# Side-chain substitutions in a minibinder for a bacterial acetyltransferase

The target is a bacterial GCN5-like N-acetyltransferase.

Target sequence: MGVLLKNIDKTNWTKCIFLTTDPDNNHYLLEKFVASNAVSIAQSKIERGWITKAIYDGDTIVGFAMYGYSEEKDFFEICRLMIDHKFQRQGFGKKALSLIIEEMSKNKQCSEIYISFEPENYSAKKLYEEFGFENTGKILDDEMLYCLKI

Starting binder sequence: SSLYDILQPKFKDLFDNMSDDEEEQYQQVRKLLKEAGVPDEDIDEHEDLIRLYLDEIYAEKSPKKKKALIKFFIAVLIVMVLIVLEGNANQ

This is the structural model for those sequences.
Amino acid sequence: MGVLLKNIDKTNWTKCIFLTTDPDNNHYLLEKFVASNAVSIAQSKIERGWITKAIYDGDTIVGFAMYGYSEEKDFFEICRLMIDHKFQRQGFGKKALSLIIEEMSKNKQCSEIYISFEPENYSAKKLYEEFGFENTGKILDDEMLYCLKI
Amino acid sequence: SSLYDILQPKFKDLFDNMSDDEEEQYQQVRKLLKEAGVPDEDIDEHEDLIRLYLDEIYAEKSPKKKKALIKFFIAVLIVMVLIVLEGNANQ
């Protein structure tokens, strides 16, 4: 029950990039090194406004998140939230989302939080609606855009 | 303007000019990491990882998959530089 968001540093960054939602990927270097986690970390060091965190259950890394202010989109968003396949369906995503929203809410300039997901991702849709995210009716990059008003 | 914009072309040029010799491949990567400011001890800590990536890239027979592996590895190398430099700046 002790879910924490920790900074990414010399001690854990390789563990972050090895996290994957796809246990059966035979493209093991490309998928195990998950271009999106490594790219997300690199992007967060290039573009201002991004925060990247490792998600921990005690001393065990279970996931990765990236969130903050998108200069390109001109709003605050959670652009990546993933839990490694070994730890899915144990409530870690829900707990992590709660911590992220709490942290973002401390920023006085953050009055709305955006998130997007593929239309067929019904579990994500259900999770975000539980937190009060509402459909904006907009589509970004083939994903449905939802918004939480704080 | 960003450190990524400086590093990405350098790593791309590295792979465009990579040696056929496995040890020279490692030394070429190591040299660029040192030039980027990564201390020897931090490079040494990840030597096995670097060599694993190089072995997998150059064992790959599919040109499409090899190109994807190289792009991924460049991202990993840049993350290593950024994390190490950020960590050292905070000391």

All structures and effects on binding described here are computed, so they are plausible estimates and not measurements.

## The edges of the interface

The first step changes binder Glu56 to Gln in helix 3, where the glutamate lies against target Tyr28 and forms a hydrogen bond with it. Predicted affinity is about the same as for the parent, meaning the best design so far, on which each substitution is made. Gln56 gives up Tyr28 and only grazes target His27, which suggests that the hydrogen bond is worth little. The parent keeps Glu56.

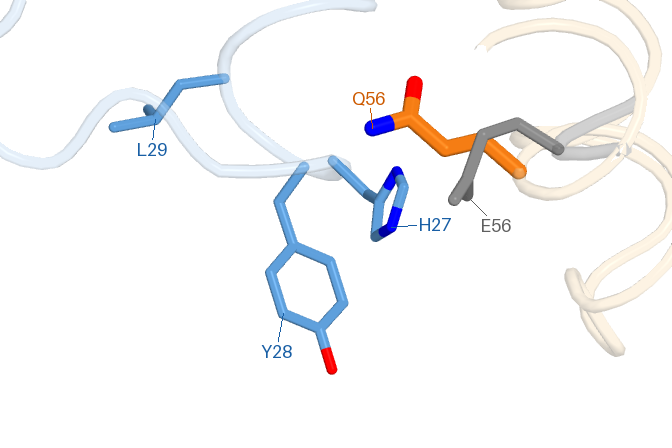
Binder Glu56 to Gln is shown near target His27, Tyr28 and Leu29, with the old side chain gray, the new one orange and target residues blue. Only one of the repeated predictions is pictured each time, with dashes for its possible hydrogen bonds; the discussion ignores those that don't recur across predictions.

In helix 4, binder Asn88 makes only slight contact with target Lys10. Changing Asn88 to Asp has a neutral predicted effect and is not retained. The aspartate also stays at the fringe of the lysine, probably too loosely engaged for its negative charge to matter.

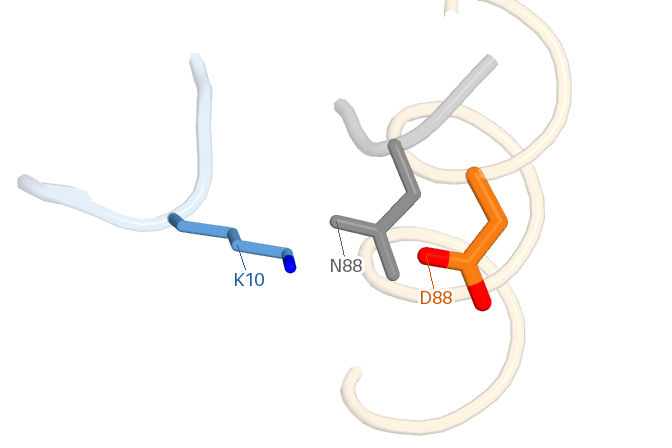
Binder Asn88 to Asp is shown beside target Lys10.

## Around target Trp13 and the helix bearing Ala38

The next step takes binder Ala75 to Val, at a point in helix 4 where the alanine scarcely reaches target Ala38 and Val39. Predicted affinity rises sharply, and this variant becomes the parent. Val75 rests against both target residues, and binder Tyr4 gains a contact with target Ala42. The two added methyl groups probably fill a hydrophobic gap that alanine leaves open.

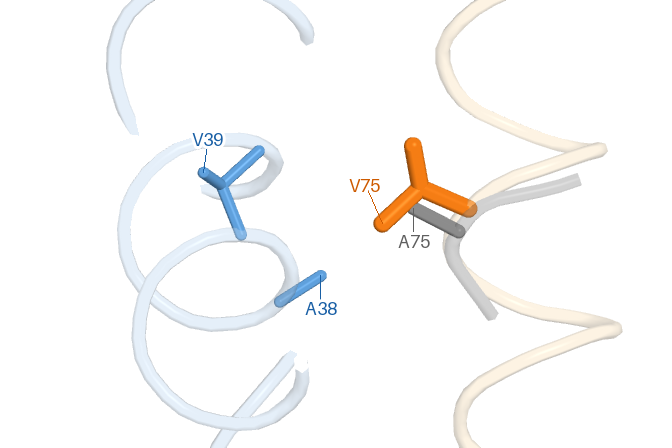
Binder Ala75 to Val appears with target Ala38 and Val39.

Binder His46, in helix 3, leans on target Trp13. With His46 changed to Gln, predicted affinity holds steady, so the parent stands. Glutamine keeps the tryptophan contact, suggesting that a ring is not required here. New contacts elsewhere, from binder Leu69 and Phe72 to target Glu31 and from binder Val84 to target Lys10, bring no evident benefit.

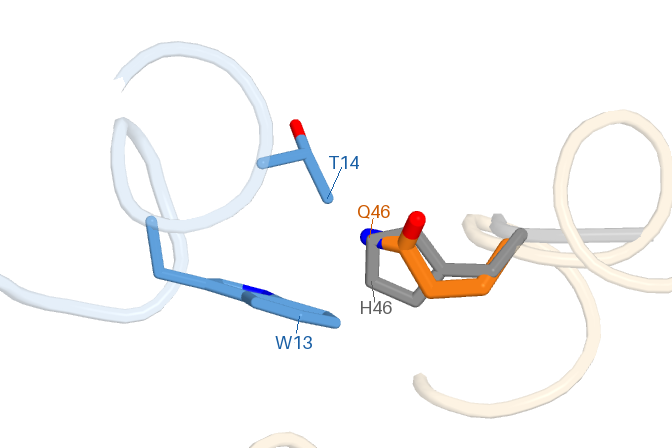
Binder His46 to Gln is drawn with target Trp13 and Thr14.

Changing binder Tyr4 to Phe removes the hydroxyl from a helix 1 ring that covers target Ala42 and Ile46. The predicted effect is negligible, and Tyr4 stays. Phenylalanine covers the same pair, so the ring appears to supply the useful contact.

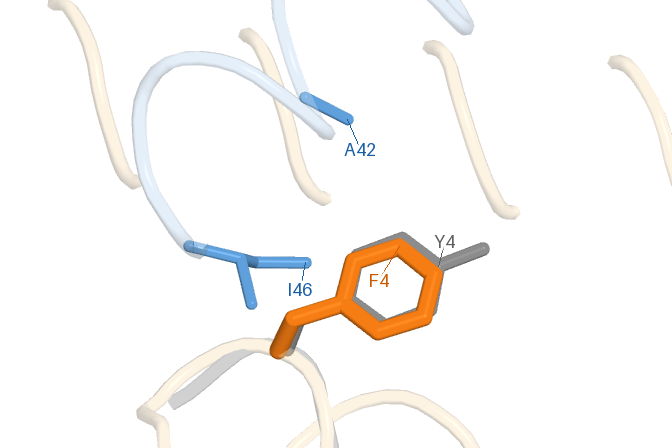
Binder Tyr4 to Phe is shown with target Ala42 and Ile46.

## Facing target Phe33 and its neighbors

This step changes binder Phe72 to His in helix 4. In the parent, the phenyl ring sits against target Leu30 and Val34. The predicted effect is positive, and His72 is carried forward. Histidine only brushes target Leu29, Phe33, Ser36 and Ala38, so closer packing does not explain the gain. A smaller, more polar ring may better suit a site that includes a serine hydroxyl.

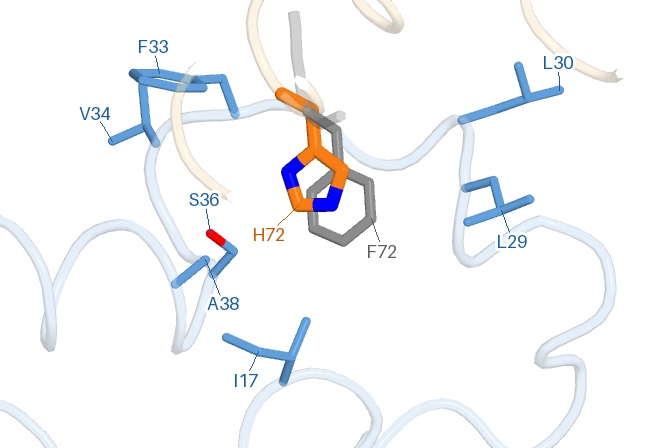
Binder Phe72 to His is shown among target Leu29, Leu30, Phe33, Val34, Ser36 and Ala38.

At the same position, His72 to Arg replaces that lightly touching ring with a long, positively charged side chain. Predicted affinity falls, and the parent retains histidine. Arg72 settles against target Ala35 instead. The cost may come from placing a bulky, charged group near a largely nonpolar patch.

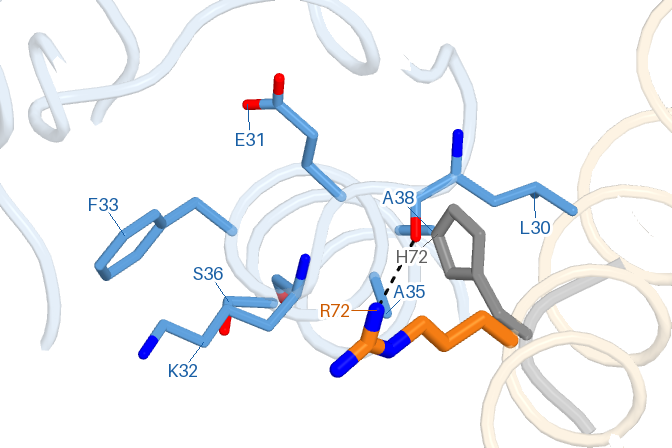
Binder His72 to Arg appears with target residues including Phe33, Ala35 and Ser36.

The adjacent binder residue, Lys71, has a glancing contact with target Phe33. Reversing its charge, Lys71 to Asp, leaves predicted affinity essentially unchanged, and the substitution is set aside. Aspartate makes no lasting contact with the target, consistent with a peripheral position.

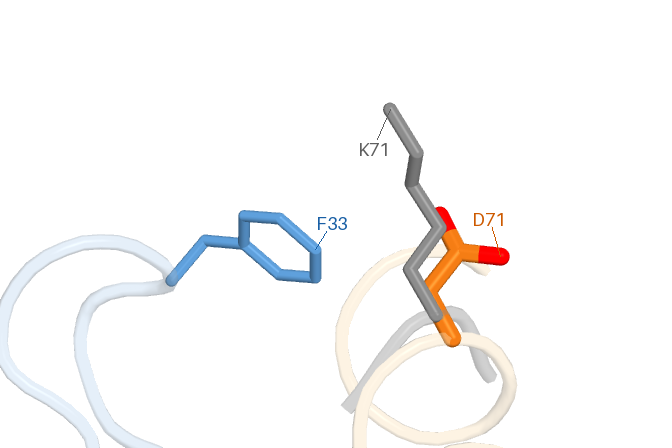
Binder Lys71 to Asp is drawn near target Phe33.

## The surface at target Lys10 and Trp13

Binder His46 to Tyr puts a larger ring at the position that leans on target Trp13. The predicted effect is neutral, so His46 remains. Tyrosine keeps that contact, adds a hydrogen bond to the tryptophan and reaches target Thr14. These additions may only repay the cost of taking polar groups out of water.

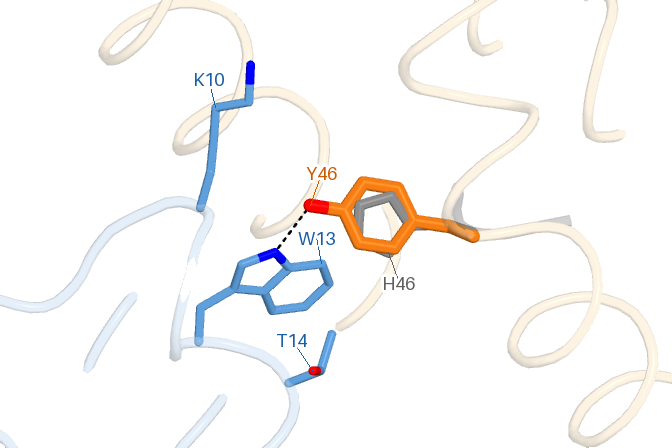
Binder His46 to Tyr is shown with target Lys10, Trp13 and Thr14.

One turn away in helix 3, binder Asp42 forms a salt bridge with target Lys10. On changing Asp42 to Lys, predicted affinity falls steeply, and the parent keeps its aspartate. Two positive charges now lie close together, and a hydrogen bond from binder Asn88 to the same target lysine is lost. Turning an attraction into a repulsion is the likely cause.

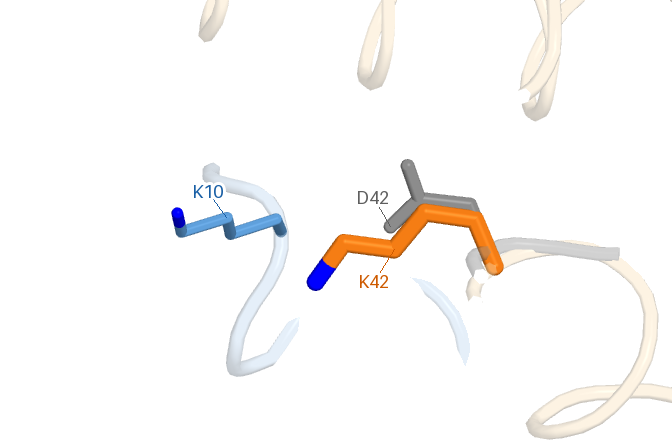
Binder Asp42 to Lys is shown beside target Lys10.

Binder Val79 to Trp enlarges a helix 4 residue nestled among target Trp13, Ile41 and Ala42. The predicted effect is strongly negative, and Val79 is retained. The variant cannot be placed reliably on the target, so its contacts are unknown. An indole is probably too large for the space that valine occupies.

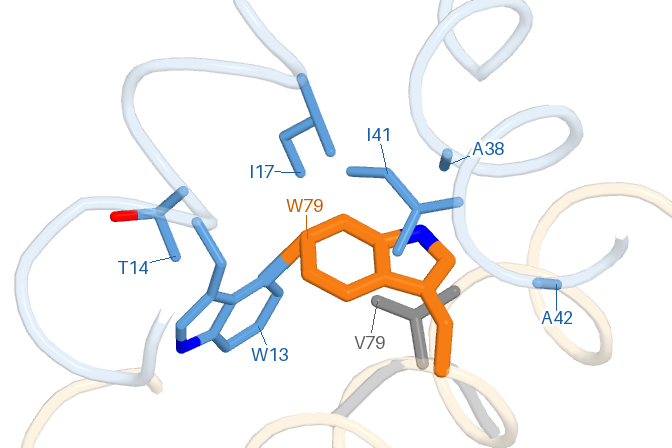
Binder Val79 to Trp appears with target residues including Trp13, Ile41 and Ala42.

## Along binder helix 4

Binder Lys71 to Gln removes the charge from the side chain that skims target Phe33. Predicted affinity hardly moves, and the parent is unchanged. Gln71 has no persistent target contact, although binder His72 gains a hydrogen bond to target Ser36. Positive, negative and neutral residues all fare alike at position 71, so its charge seems unimportant.

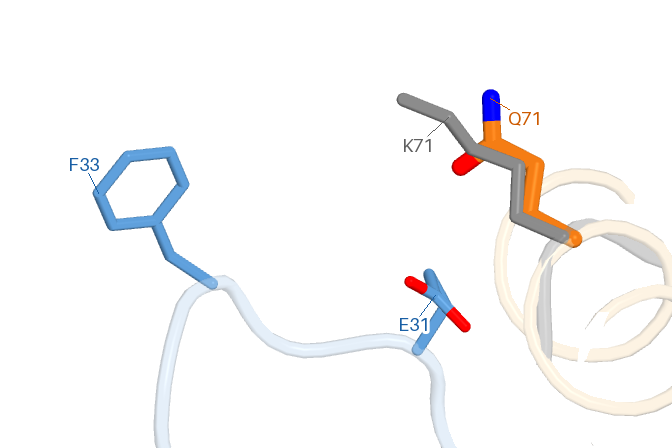
Binder Lys71 to Gln is drawn with target Glu31 and Phe33.

Farther along the helix, binder Leu82 lies against target Lys45. Changing Leu82 to Trp makes no appreciable difference to predicted affinity and is not kept. The indole spreads over target Ala42, Lys45 and Ile46, while binder Leu52 meets target Phe18 and binder His72 bonds to target Ser36. Binder Tyr4, however, loses its contact with target Ala42, so gains and losses may cancel.

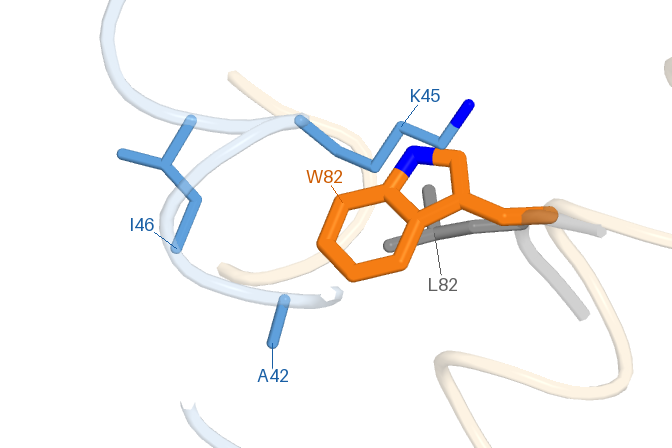
Binder Leu82 to Trp is shown with target Ala42, Lys45 and Ile46.

The next substitution is binder Ile83 to Met, where the isoleucine fits against target Asp9, Lys10 and Trp13. Its predicted effect is negative, and Ile83 stays. Methionine keeps these partners and also reaches target Ile8, so lost contact is not the explanation. Its flexible chain may cost more to hold in place, or fit less snugly than branched isoleucine.

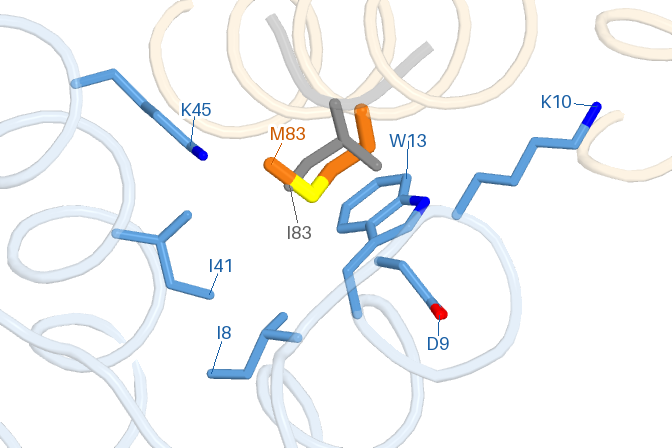
Binder Ile83 to Met appears with target residues including Ile8, Asp9, Lys10 and Trp13.

Binder Leu82 to Tyr offers target Lys45 a phenol ring in place of the leucine that rests on it. Predicted affinity rises, and Tyr82 joins the parent. The tyrosine has the same partner, while binder Glu86 now also packs against that lysine and binder Leu49 against target Trp13. A single ring may support the lysine's aliphatic stem without displacing binder Tyr4 as tryptophan seems to do, though the contacts do not settle this.

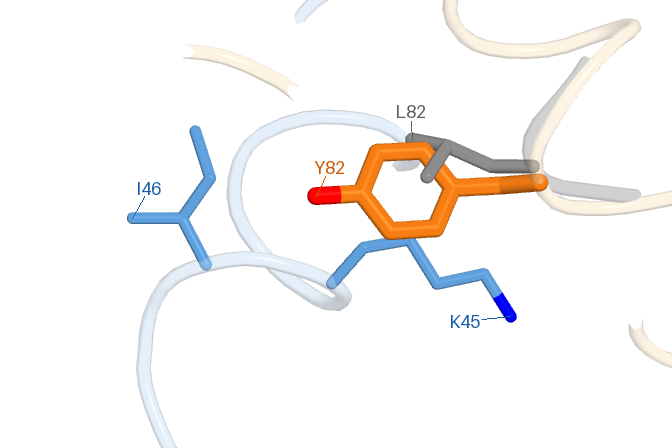
Binder Leu82 to Tyr is drawn with target Lys45 and Ile46.

## Beside target Leu29 and Leu30

In the current parent, binder Glu56 rests on target Leu29. Changing Glu56 to Leu has a neutral predicted effect, and glutamate is kept. The leucine finds no stable partner on the target, while binder His46 gains a hydrogen bond to target Trp13. As with glutamine, the result suggests that position 56 contributes little.

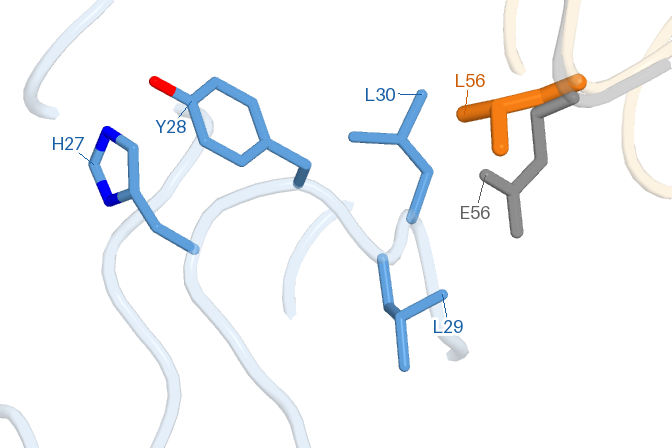
Binder Glu56 to Leu is shown near target His27, Tyr28, Leu29 and Leu30.

Binder Lys65 to Val shortens a helix 4 side chain that lies along target Leu30. Predicted affinity stays level, and the parent keeps Lys65. Valine makes no sustained target contact. In addition, binder Tyr53 and Glu56 lose their packing with target Leu29, as does binder Leu49 with target Trp13. These contacts may be weak or easily rearranged.

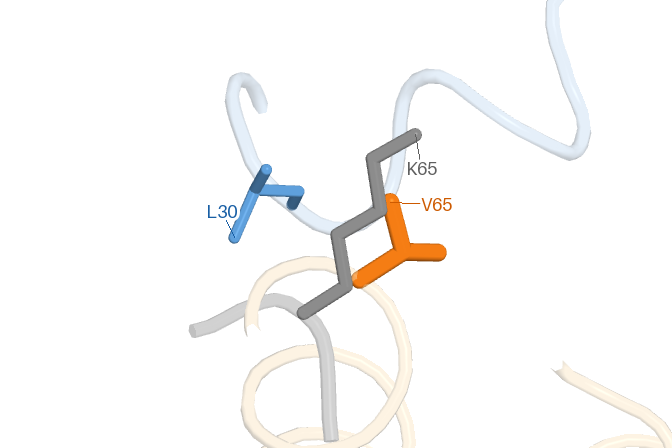
Binder Lys65 to Val is shown beside target Leu30.

## The interface as a whole

The best design combines Ala75 to Val, Phe72 to His and Leu82 to Tyr. Its predicted affinity is far above that of the starting binder, and its interface is modelled with confidence.

Final binder sequence: SSLYDILQPKFKDLFDNMSDDEEEQYQQVRKLLKEAGVPDEDIDEHEDLIRLYLDEIYAEKSPKKKKALIKHFIVVLIVMVYIVLEGNANQ

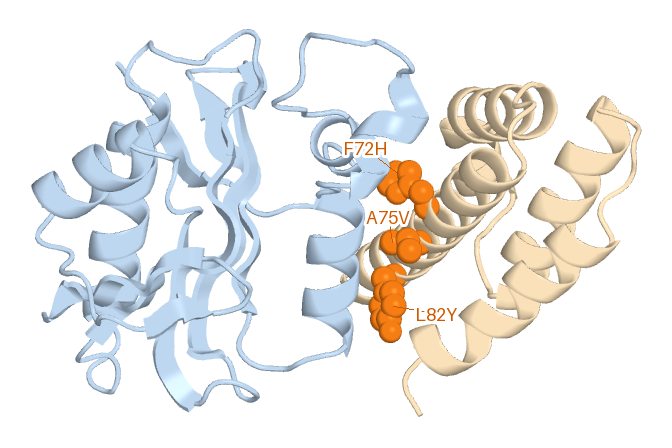
The final complex is shown with the target pale blue, the binder pale orange and the side chains that differ from the start as orange spheres.

The predictions favor a closely fitted hydrophobic face on binder helix 4. Val75 meets target Ala38 and Val39, while binder Val76, Val79, Met80 and Ile83 gather around target Trp13. Compact, branched side chains do best where this face is varied: valine over alanine at 75, valine over tryptophan at 79, and isoleucine over methionine at 83.

Around this core, the favored binder has a negative charge at 42 to pair with target Lys10, and a small polar ring at 72 near target Phe33. Its Tyr82 lies against target Lys45, which also forms a salt bridge with binder Glu86. Either tyrosine or phenylalanine at binder position 4 covers target Ala42 and Ile46. Binder positions 46, 56, 65, 71 and 88 tolerate the substitutions tried without benefiting from them.

The predictions argue against a positive charge at binder position 42, great bulk at 79, arginine at 72 and methionine at 83. On this target they favor side chains whose size, shape and charge match the site, and added contacts alone are a poor guide to predicted affinity.